Interviewer: The target is adenylosuccinate synthetase from Amniota, possibly one domain of it: MTLTNVVLCSLALTKLDILDVLDEIKIGVAYKLGGKRIPYFPANQEILQKVEVEYETMPGWKTDTTGARKWEDLPPKAQNYIRCVENHVGVPVKWVGVGKSRESMIQLF

The starting minibinder is: DEESLEEAVRRAIRRFLRRNRSRSRRSQRVVRRLAILMHTIVEQIKEQGNPELAEEALDIIVHVVEQ

Predicted complex (target, then binder):
């Protein structure tokens, strides 16, 4: 079964810089309905309006990231946020965008 | 504004999930986790009361790249 374990996905996270101003960063880790975690995003609009999101909270970096061009330029707290996203989603982040131009895409691997 | 930001977010998430419906079972799990992330980002920007950033958050694009 080794062939089925090849990494099939990676992520590109764009516009990371919109988070620069936040004091805290919340990461949604689960949807909840009636106080219980559910494994899916409801298709029914009526149920969807009742859904709550469970969060994990991390400190914000409050630093301008738009000038970053490589991983090492990112604030440590932004690096931690990206790694936390990888852990919750279960796939690696390959690209991070920190601005409006294509020059602001940072390749991680 | 004819549509509240929360309604726009939920519509964007539903569209994102529909667009990725044909992906593998593993990729579907990733897509569902990303939908939670999109929801989280918009809610945080809304709490700060910055409408320009809230609209920009709707443009956050997370791409699932399959090998």
């Amino acid at each position: 079964m080794t062939l089925t374990n090849v990494v099939l996905c990676s992520l590109a996270l764009t516009k990371l810089d919109i988070l620069d101003v936040l004091d805290e960063i919340k990461i949604g880790v689960a949807y909840k309905l009636g106080g219980k975690r559910i494994p899916y995003f409801p298709a029914n609009q009526e149920i969807l309006q009742k859904v709550e999101v469970e969060y994990e909270t991390m400190p914000g970096w409050k630093t301008d990231t738009t000038g970053a061009r490589k991983w090492e330029d990112l604030p440590p707290k932004a690096q931690n946020y990206i790694r936390c996203v990888e852990n919750h989603v279960g796939v690696p982040v390959k690209w991070v965008g920190v601005g409006k131009s294509r020059e602001s895409m940072i390749q991680l691997f | 504004d004819e549509e509240s930001l929360e309604e726009a977010v939920r519509r964007a998430i539903r569209r994102f999930l529909r667009r990725n419906r044909s992906r593998s079972r593993r990729s579907q799990r990733v897509v569902r986790r990303l939908a939670i992330l999109m929801h989280t980002i918009v809610e945080q920007i809304k709490e700060q009361g910055n409408p320009e950033l809230a609209e920009e958050a709707l443009d956050i694009i997370v791409h699932v790249v399959e090998q």

Designer: Every structure and outcome here is a computational prediction, judged at the interface rather than measured.

Interviewer: What do Leu34Met, Ile36Glu and Gln48Asn do in the binder's second helix?

Designer: The variant ranks lower, with no reliable placement on the target. Leu34 originally rests against the target's Leu11 and Val89, and Ile36 against its Gly28, Ala30 and Tyr31, while Gln48 makes little contact. A charge on that nonpolar surface may be costly, but the swaps can't be separated.

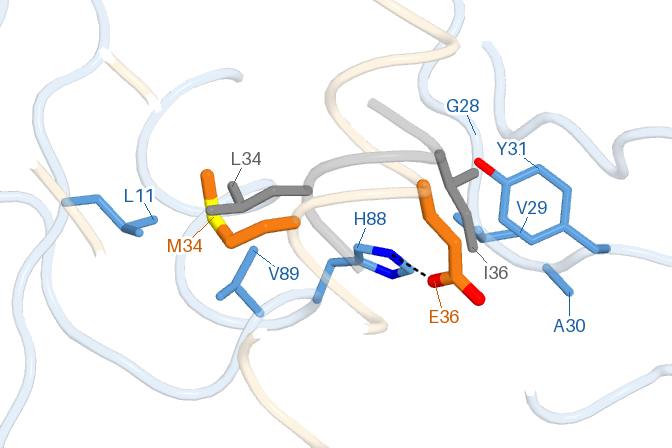
Ile36Glu and Leu34Met near the target's Leu11, Tyr31 and Val89, with old side chains gray, new ones orange and target residues blue. Throughout, dashed lines are the polar contacts of just the one model drawn; the text follows the consensus of the predictions, so the two can differ.

Interviewer: And Glu56Arg in the third helix, with Ile60Gly and Ile61Arg in the following loop?

Designer: Together they come out ahead in the prediction and become the working design. Arg56 keeps glutamate's contact with the target's Ile18 and adds a salt bridge to its Asp17, plausibly a better charge match. Gly60 trades packing on Ile18 for a backbone hydrogen bond to the target's Lys15. Arg61 adds bonds to the target's Thr14 and Tyr81.

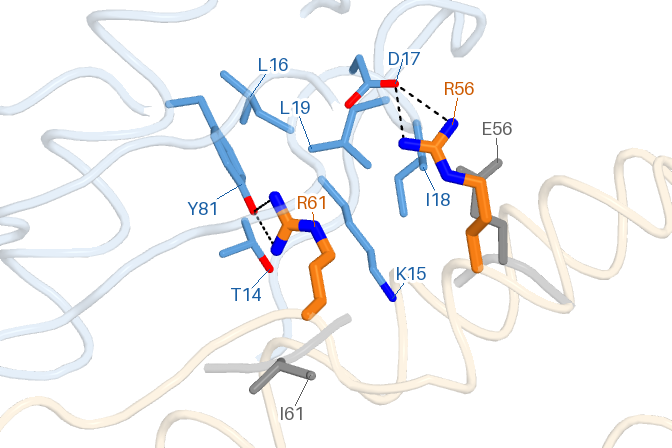
Ile61Arg and Glu56Arg beside the target's Thr14, Asp17, Ile18 and Tyr81.

Interviewer: What about Ala57Glu, in the third helix?

Designer: It is a far poorer predicted binder, with no trustworthy pose. Alanine only grazes the target's Ile18, so perhaps there is no room for a larger, charged group.

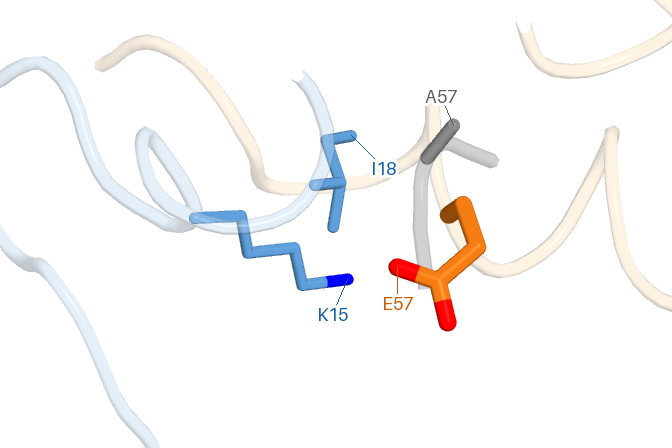
Ala57Glu near the target's Lys15 and Ile18.

Interviewer: How do Arg33Lys and Leu34Phe fare in the second helix?

Designer: They rank much lower, and the binder's placement becomes uncertain. Arg33 lies against the target's Val89 and hydrogen-bonds to its His88 backbone. Lysine may not reproduce that bond, or phenylalanine may crowd Leu34's spot beside the target's Leu11.

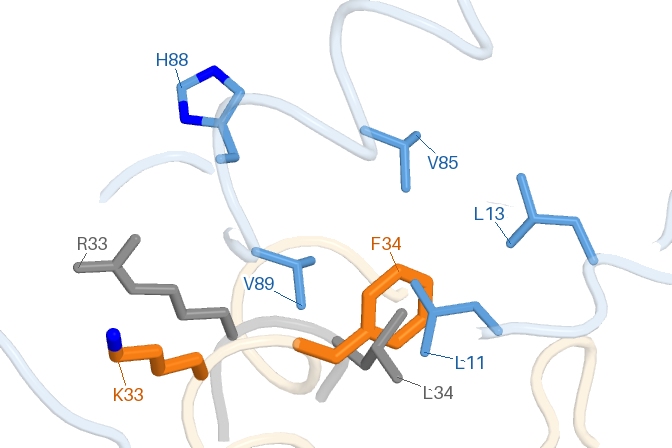
Leu34Phe and Arg33Lys by the target's Leu11, His88 and Val89.

Interviewer: And Arg33Val with Glu66Ser, in the binder's strand?

Designer: The pair is computed to be strongly unfavorable, leaving no dependable pose. Glu66 has little contact to lose, so suspicion falls on valine, which cannot make arginine's side-chain hydrogen bond.

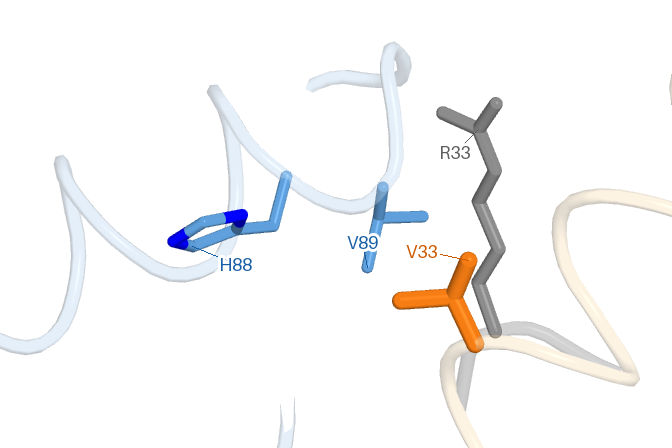
Arg33Val beside the target's His88 and Val89.

Interviewer: What does Glu47Lys do in that same helix?

Designer: It ranks higher and joins the working design. Neither side chain holds a steady target contact here, so the cause is unclear. Elsewhere, the binder's Glu52 gains a salt bridge to the target's Lys100, while Arg61 loses its bond to the target's Tyr81.

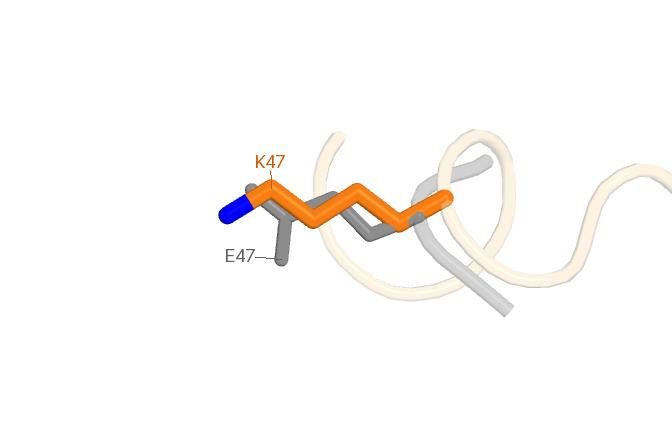
Glu47Lys, with no target residue close enough to draw.

Interviewer: And Arg33Leu on its own?

Designer: It comes out far behind in the prediction, without a credible pose. This isolates position 33. Leucine offers nonpolar surface but cannot bond to the target's His88 backbone, suggesting that arginine's long reach and polar tip matter.

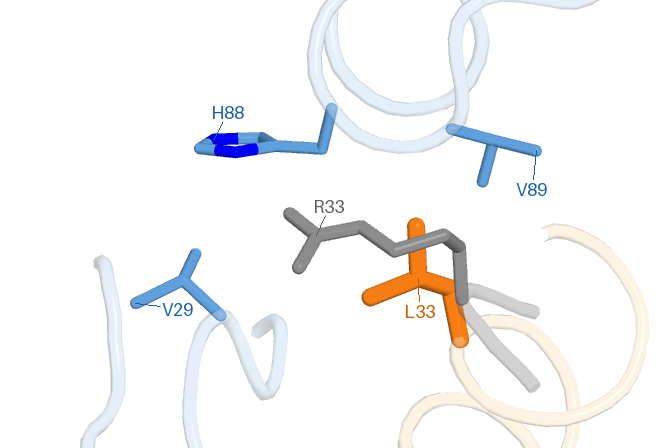
Arg33Leu near the target's Val29, His88 and Val89.

Interviewer: What about Arg10Val, in the first helix?

Designer: That gives a better predicted binder and is carried forward. Arginine hydrogen-bonds to the backbone of the target's Leu48, Gln49 and Val51. Valine gives those bonds up but still touches the target's Phe41 and Leu48, so a compact hydrophobic group seems to suit this patch.

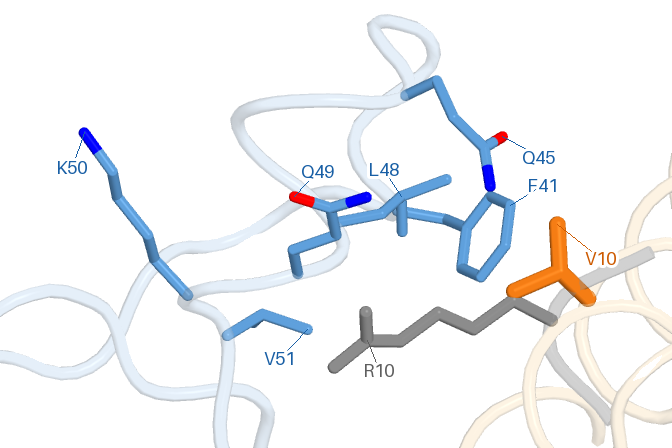
Arg10Val by the target's Phe41, Leu48, Gln49 and Val51.

Interviewer: How about Glu6Asp in the first helix and Leu37Arg in the second?

Designer: This variant ranks far lower. Position 6 has little contact either way. Leu37 sits against the target's Ile27 and Val85, whereas arginine leaves Val85 and bonds to the target's Gly28 and His88. Those bonds probably don't repay putting a charge in a hydrophobic site. The binder's His39 also loses the target's Tyr31.

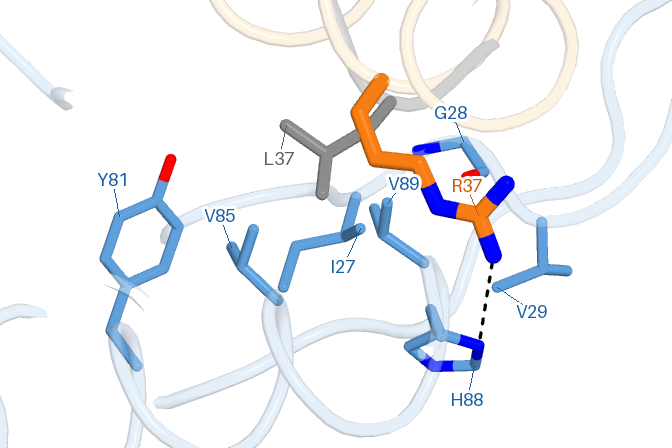
Leu37Arg among the target's Ile27, Gly28, Val85 and His88.

Interviewer: And Leu37Ile with Arg61Leu?

Designer: They are computed to be favorable, and both enter the working design. Ile37 keeps the target's Ile27 but loses its Val85. Leu61 retains the backbone bonds to the target's Thr14, drops a bond to its Tyr81 and adds packing on its Lys15. Either swap could be responsible.

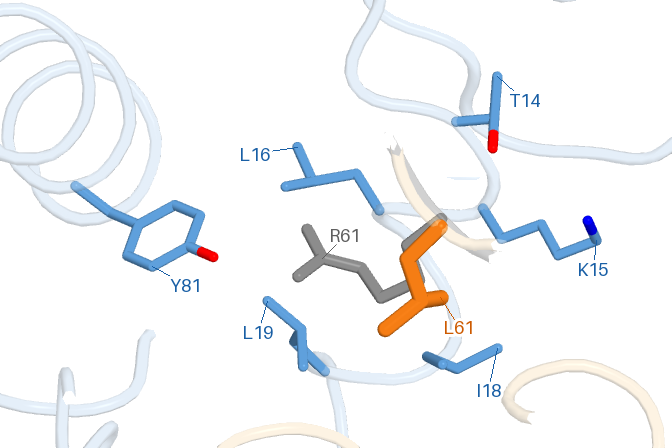
Arg61Leu near the target's Thr14, Lys15, Ile18 and Tyr81.

Interviewer: What happens with Arg32Gln in the second helix, plus Leu61Arg?

Designer: The result is a poorer predicted binder. Gln32 gains contacts with the target's Tyr40 and Phe41, and Arg61 touches the same residues as leucine. The binder's Ile45 loses the target's Leu19, but the contacts offer no clear explanation.

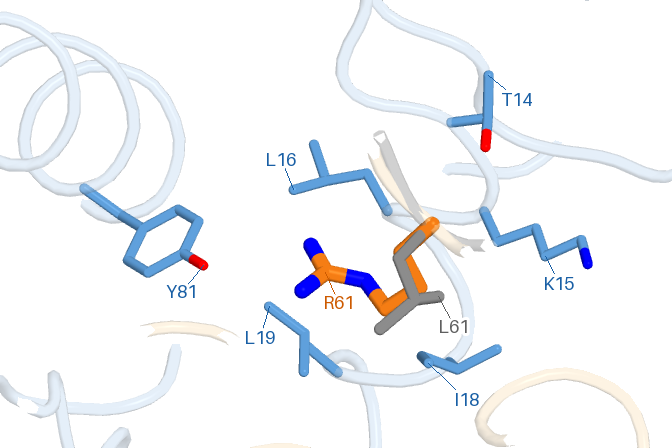
Leu61Arg beside the target's Thr14, Lys15 and Ile18.

Interviewer: And Ile36Asn, Arg56Tyr and, in the strand, His63Ile?

Designer: They come out far behind in the prediction. Ile36 covers the target's Gly28 through Tyr31, plus Pro39 and Tyr40, while polar asparagine keeps only Tyr31. Tyr56 forfeits the salt bridge to the target's Asp17. Either loss could matter, whereas position 63 keeps its backbone pairing with the target's Ala12.

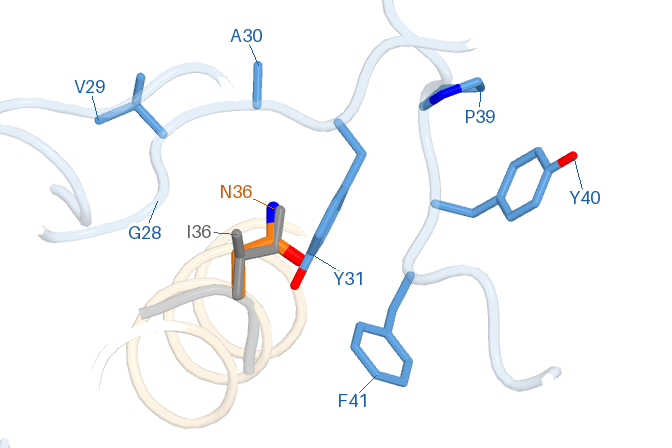
Ile36Asn by the target's Gly28, Ala30, Tyr31 and Pro39.

Interviewer: What about Ile36Leu with Glu66Asp?

Designer: The variant ranks about level, so the working design stays. Leucine loses the target's Pro39 and Tyr40 but still covers Gly28 through Tyr31, which may be the essential part. Position 66 hardly engages the target in either form.

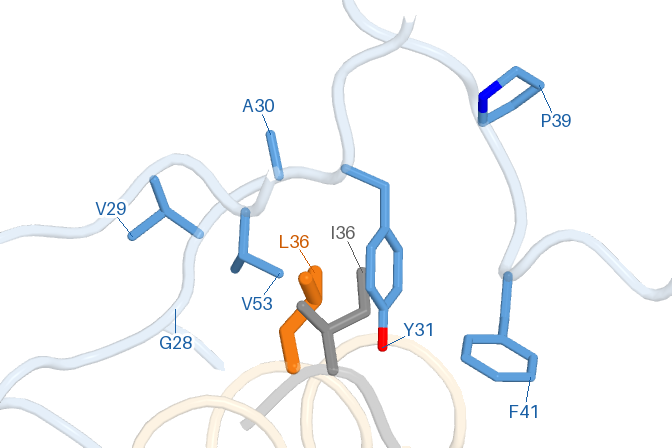
Ile36Leu near the target's Gly28, Val29, Ala30 and Tyr31.

Interviewer: How do Arg32Trp, Gln44Glu and Arg56Lys fare?

Designer: The combination is computed to be strongly unfavorable. Trp32 gains packing around the target's Tyr40. In the second helix, Glu44 exchanges a hydrogen bond to the target's Lys26 backbone for a salt bridge with its side chain. Lys56, though still positive, loses the target's Asp17, Ile18 and Lys100. Those losses may outweigh the gains.

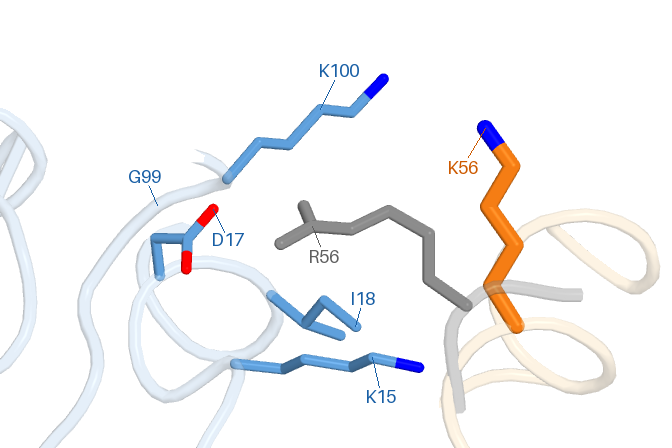
Arg56Lys near the target's Lys15, Asp17, Ile18 and Lys100.

Interviewer: And Arg26Leu, early in the second helix?

Designer: It ranks lower. Contact shifts from the target's Leu8 to its Cys9, while the binder's Thr40 and Ile45 lose the target's Tyr55 and Leu19, respectively. The binder may sit slightly differently, though the cause is uncertain.

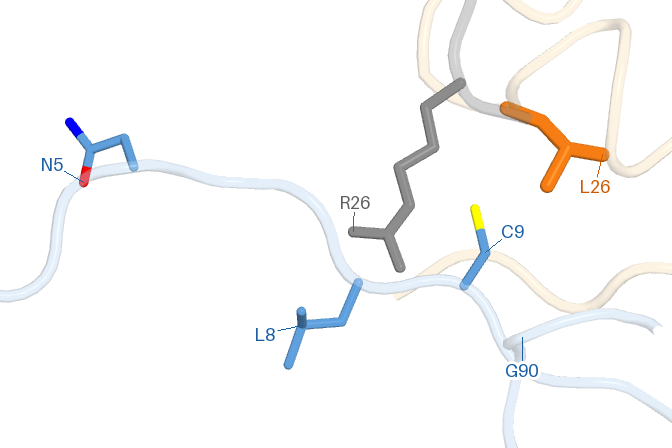
Arg26Leu beside the target's Leu8 and Cys9.

Interviewer: What about Arg32Lys, Leu61Thr and, in the third helix, Leu53Ile?

Designer: The prediction is essentially unchanged, and none is kept. Position 32 stays marginal, and position 53 still meets the target's Ile18. Thr61 loses side-chain packing but preserves the backbone bonds to the target's Thr14, which may be that position's main job.

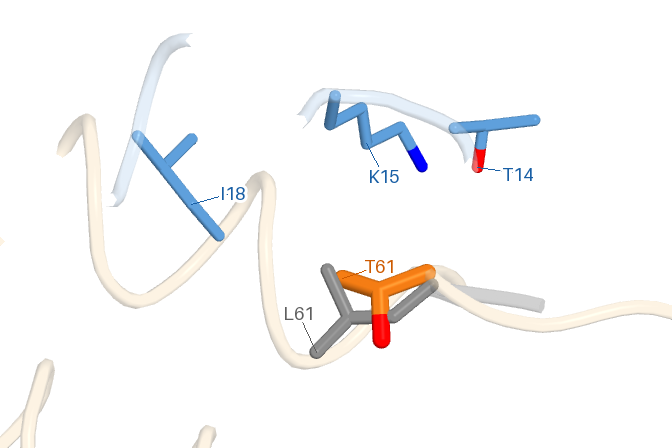
Leu61Thr near the target's Thr14, Lys15 and Ile18.

Interviewer: And Ile45Met in the second helix, with Val62Phe in the strand?

Designer: They come out ahead in the prediction and are kept. Methionine touches the target's Ile18, Leu19 and Leu22, as isoleucine does. Phe62 keeps the target's Leu13 and also reaches its Val85, which the binder's Ile37 regains. Fuller hydrophobic packing is a plausible reason, though neither swap appears alone.

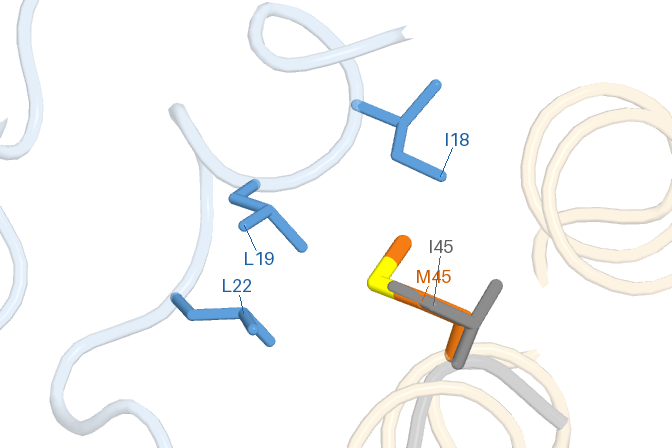
Ile45Met against the target's Ile18, Leu19 and Leu22.

Interviewer: Which design is best overall?

Designer: That one, a far better predicted binder than the start, with a confidently modelled interface. It carries Arg10Val, Leu37Ile, Ile45Met, Glu47Lys, Glu56Arg, Ile60Gly, Ile61Leu and Val62Phe: DEESLEEAVVRAIRRFLRRNRSRSRRSQRVVRRLAIIMHTIVEQMKKQGNPELAERALDGLFHVVEQ

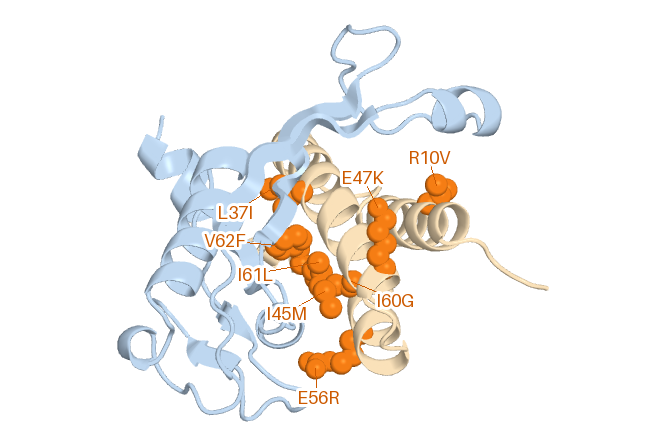
The final complex, with the target pale blue, the binder pale orange and changed side chains as orange spheres.

Interviewer: What does this target want from a binder?

Designer: The predictions favor hydrophobic side chains at binder position 10 against the target's Phe41, 34 against its Leu11, and 36 along its Gly28 to Tyr31. They also favor them at 37 and 62 around the target's Val85, and at 45 by its Leu19.

Among polar contacts, they favor Arg33 near the target's His88 and Val89, and Arg56 pairing with its Asp17. The binder's Thr40 and Gln44 bond to the backbone around the target's Lys26, while binder residues 61, 63, 65 and 67 pair backbone to backbone with the target's Thr14, Ala12, Ser10 and Leu8. Lysine is preferred to glutamate at 47, for unclear reasons.

The clearest things to avoid are leucine at 33 or 26 and glutamate at 57. On evidence from combined swaps, the predictions also disfavor polar or charged groups at 36 and 37, and replacing Arg56, even with lysine.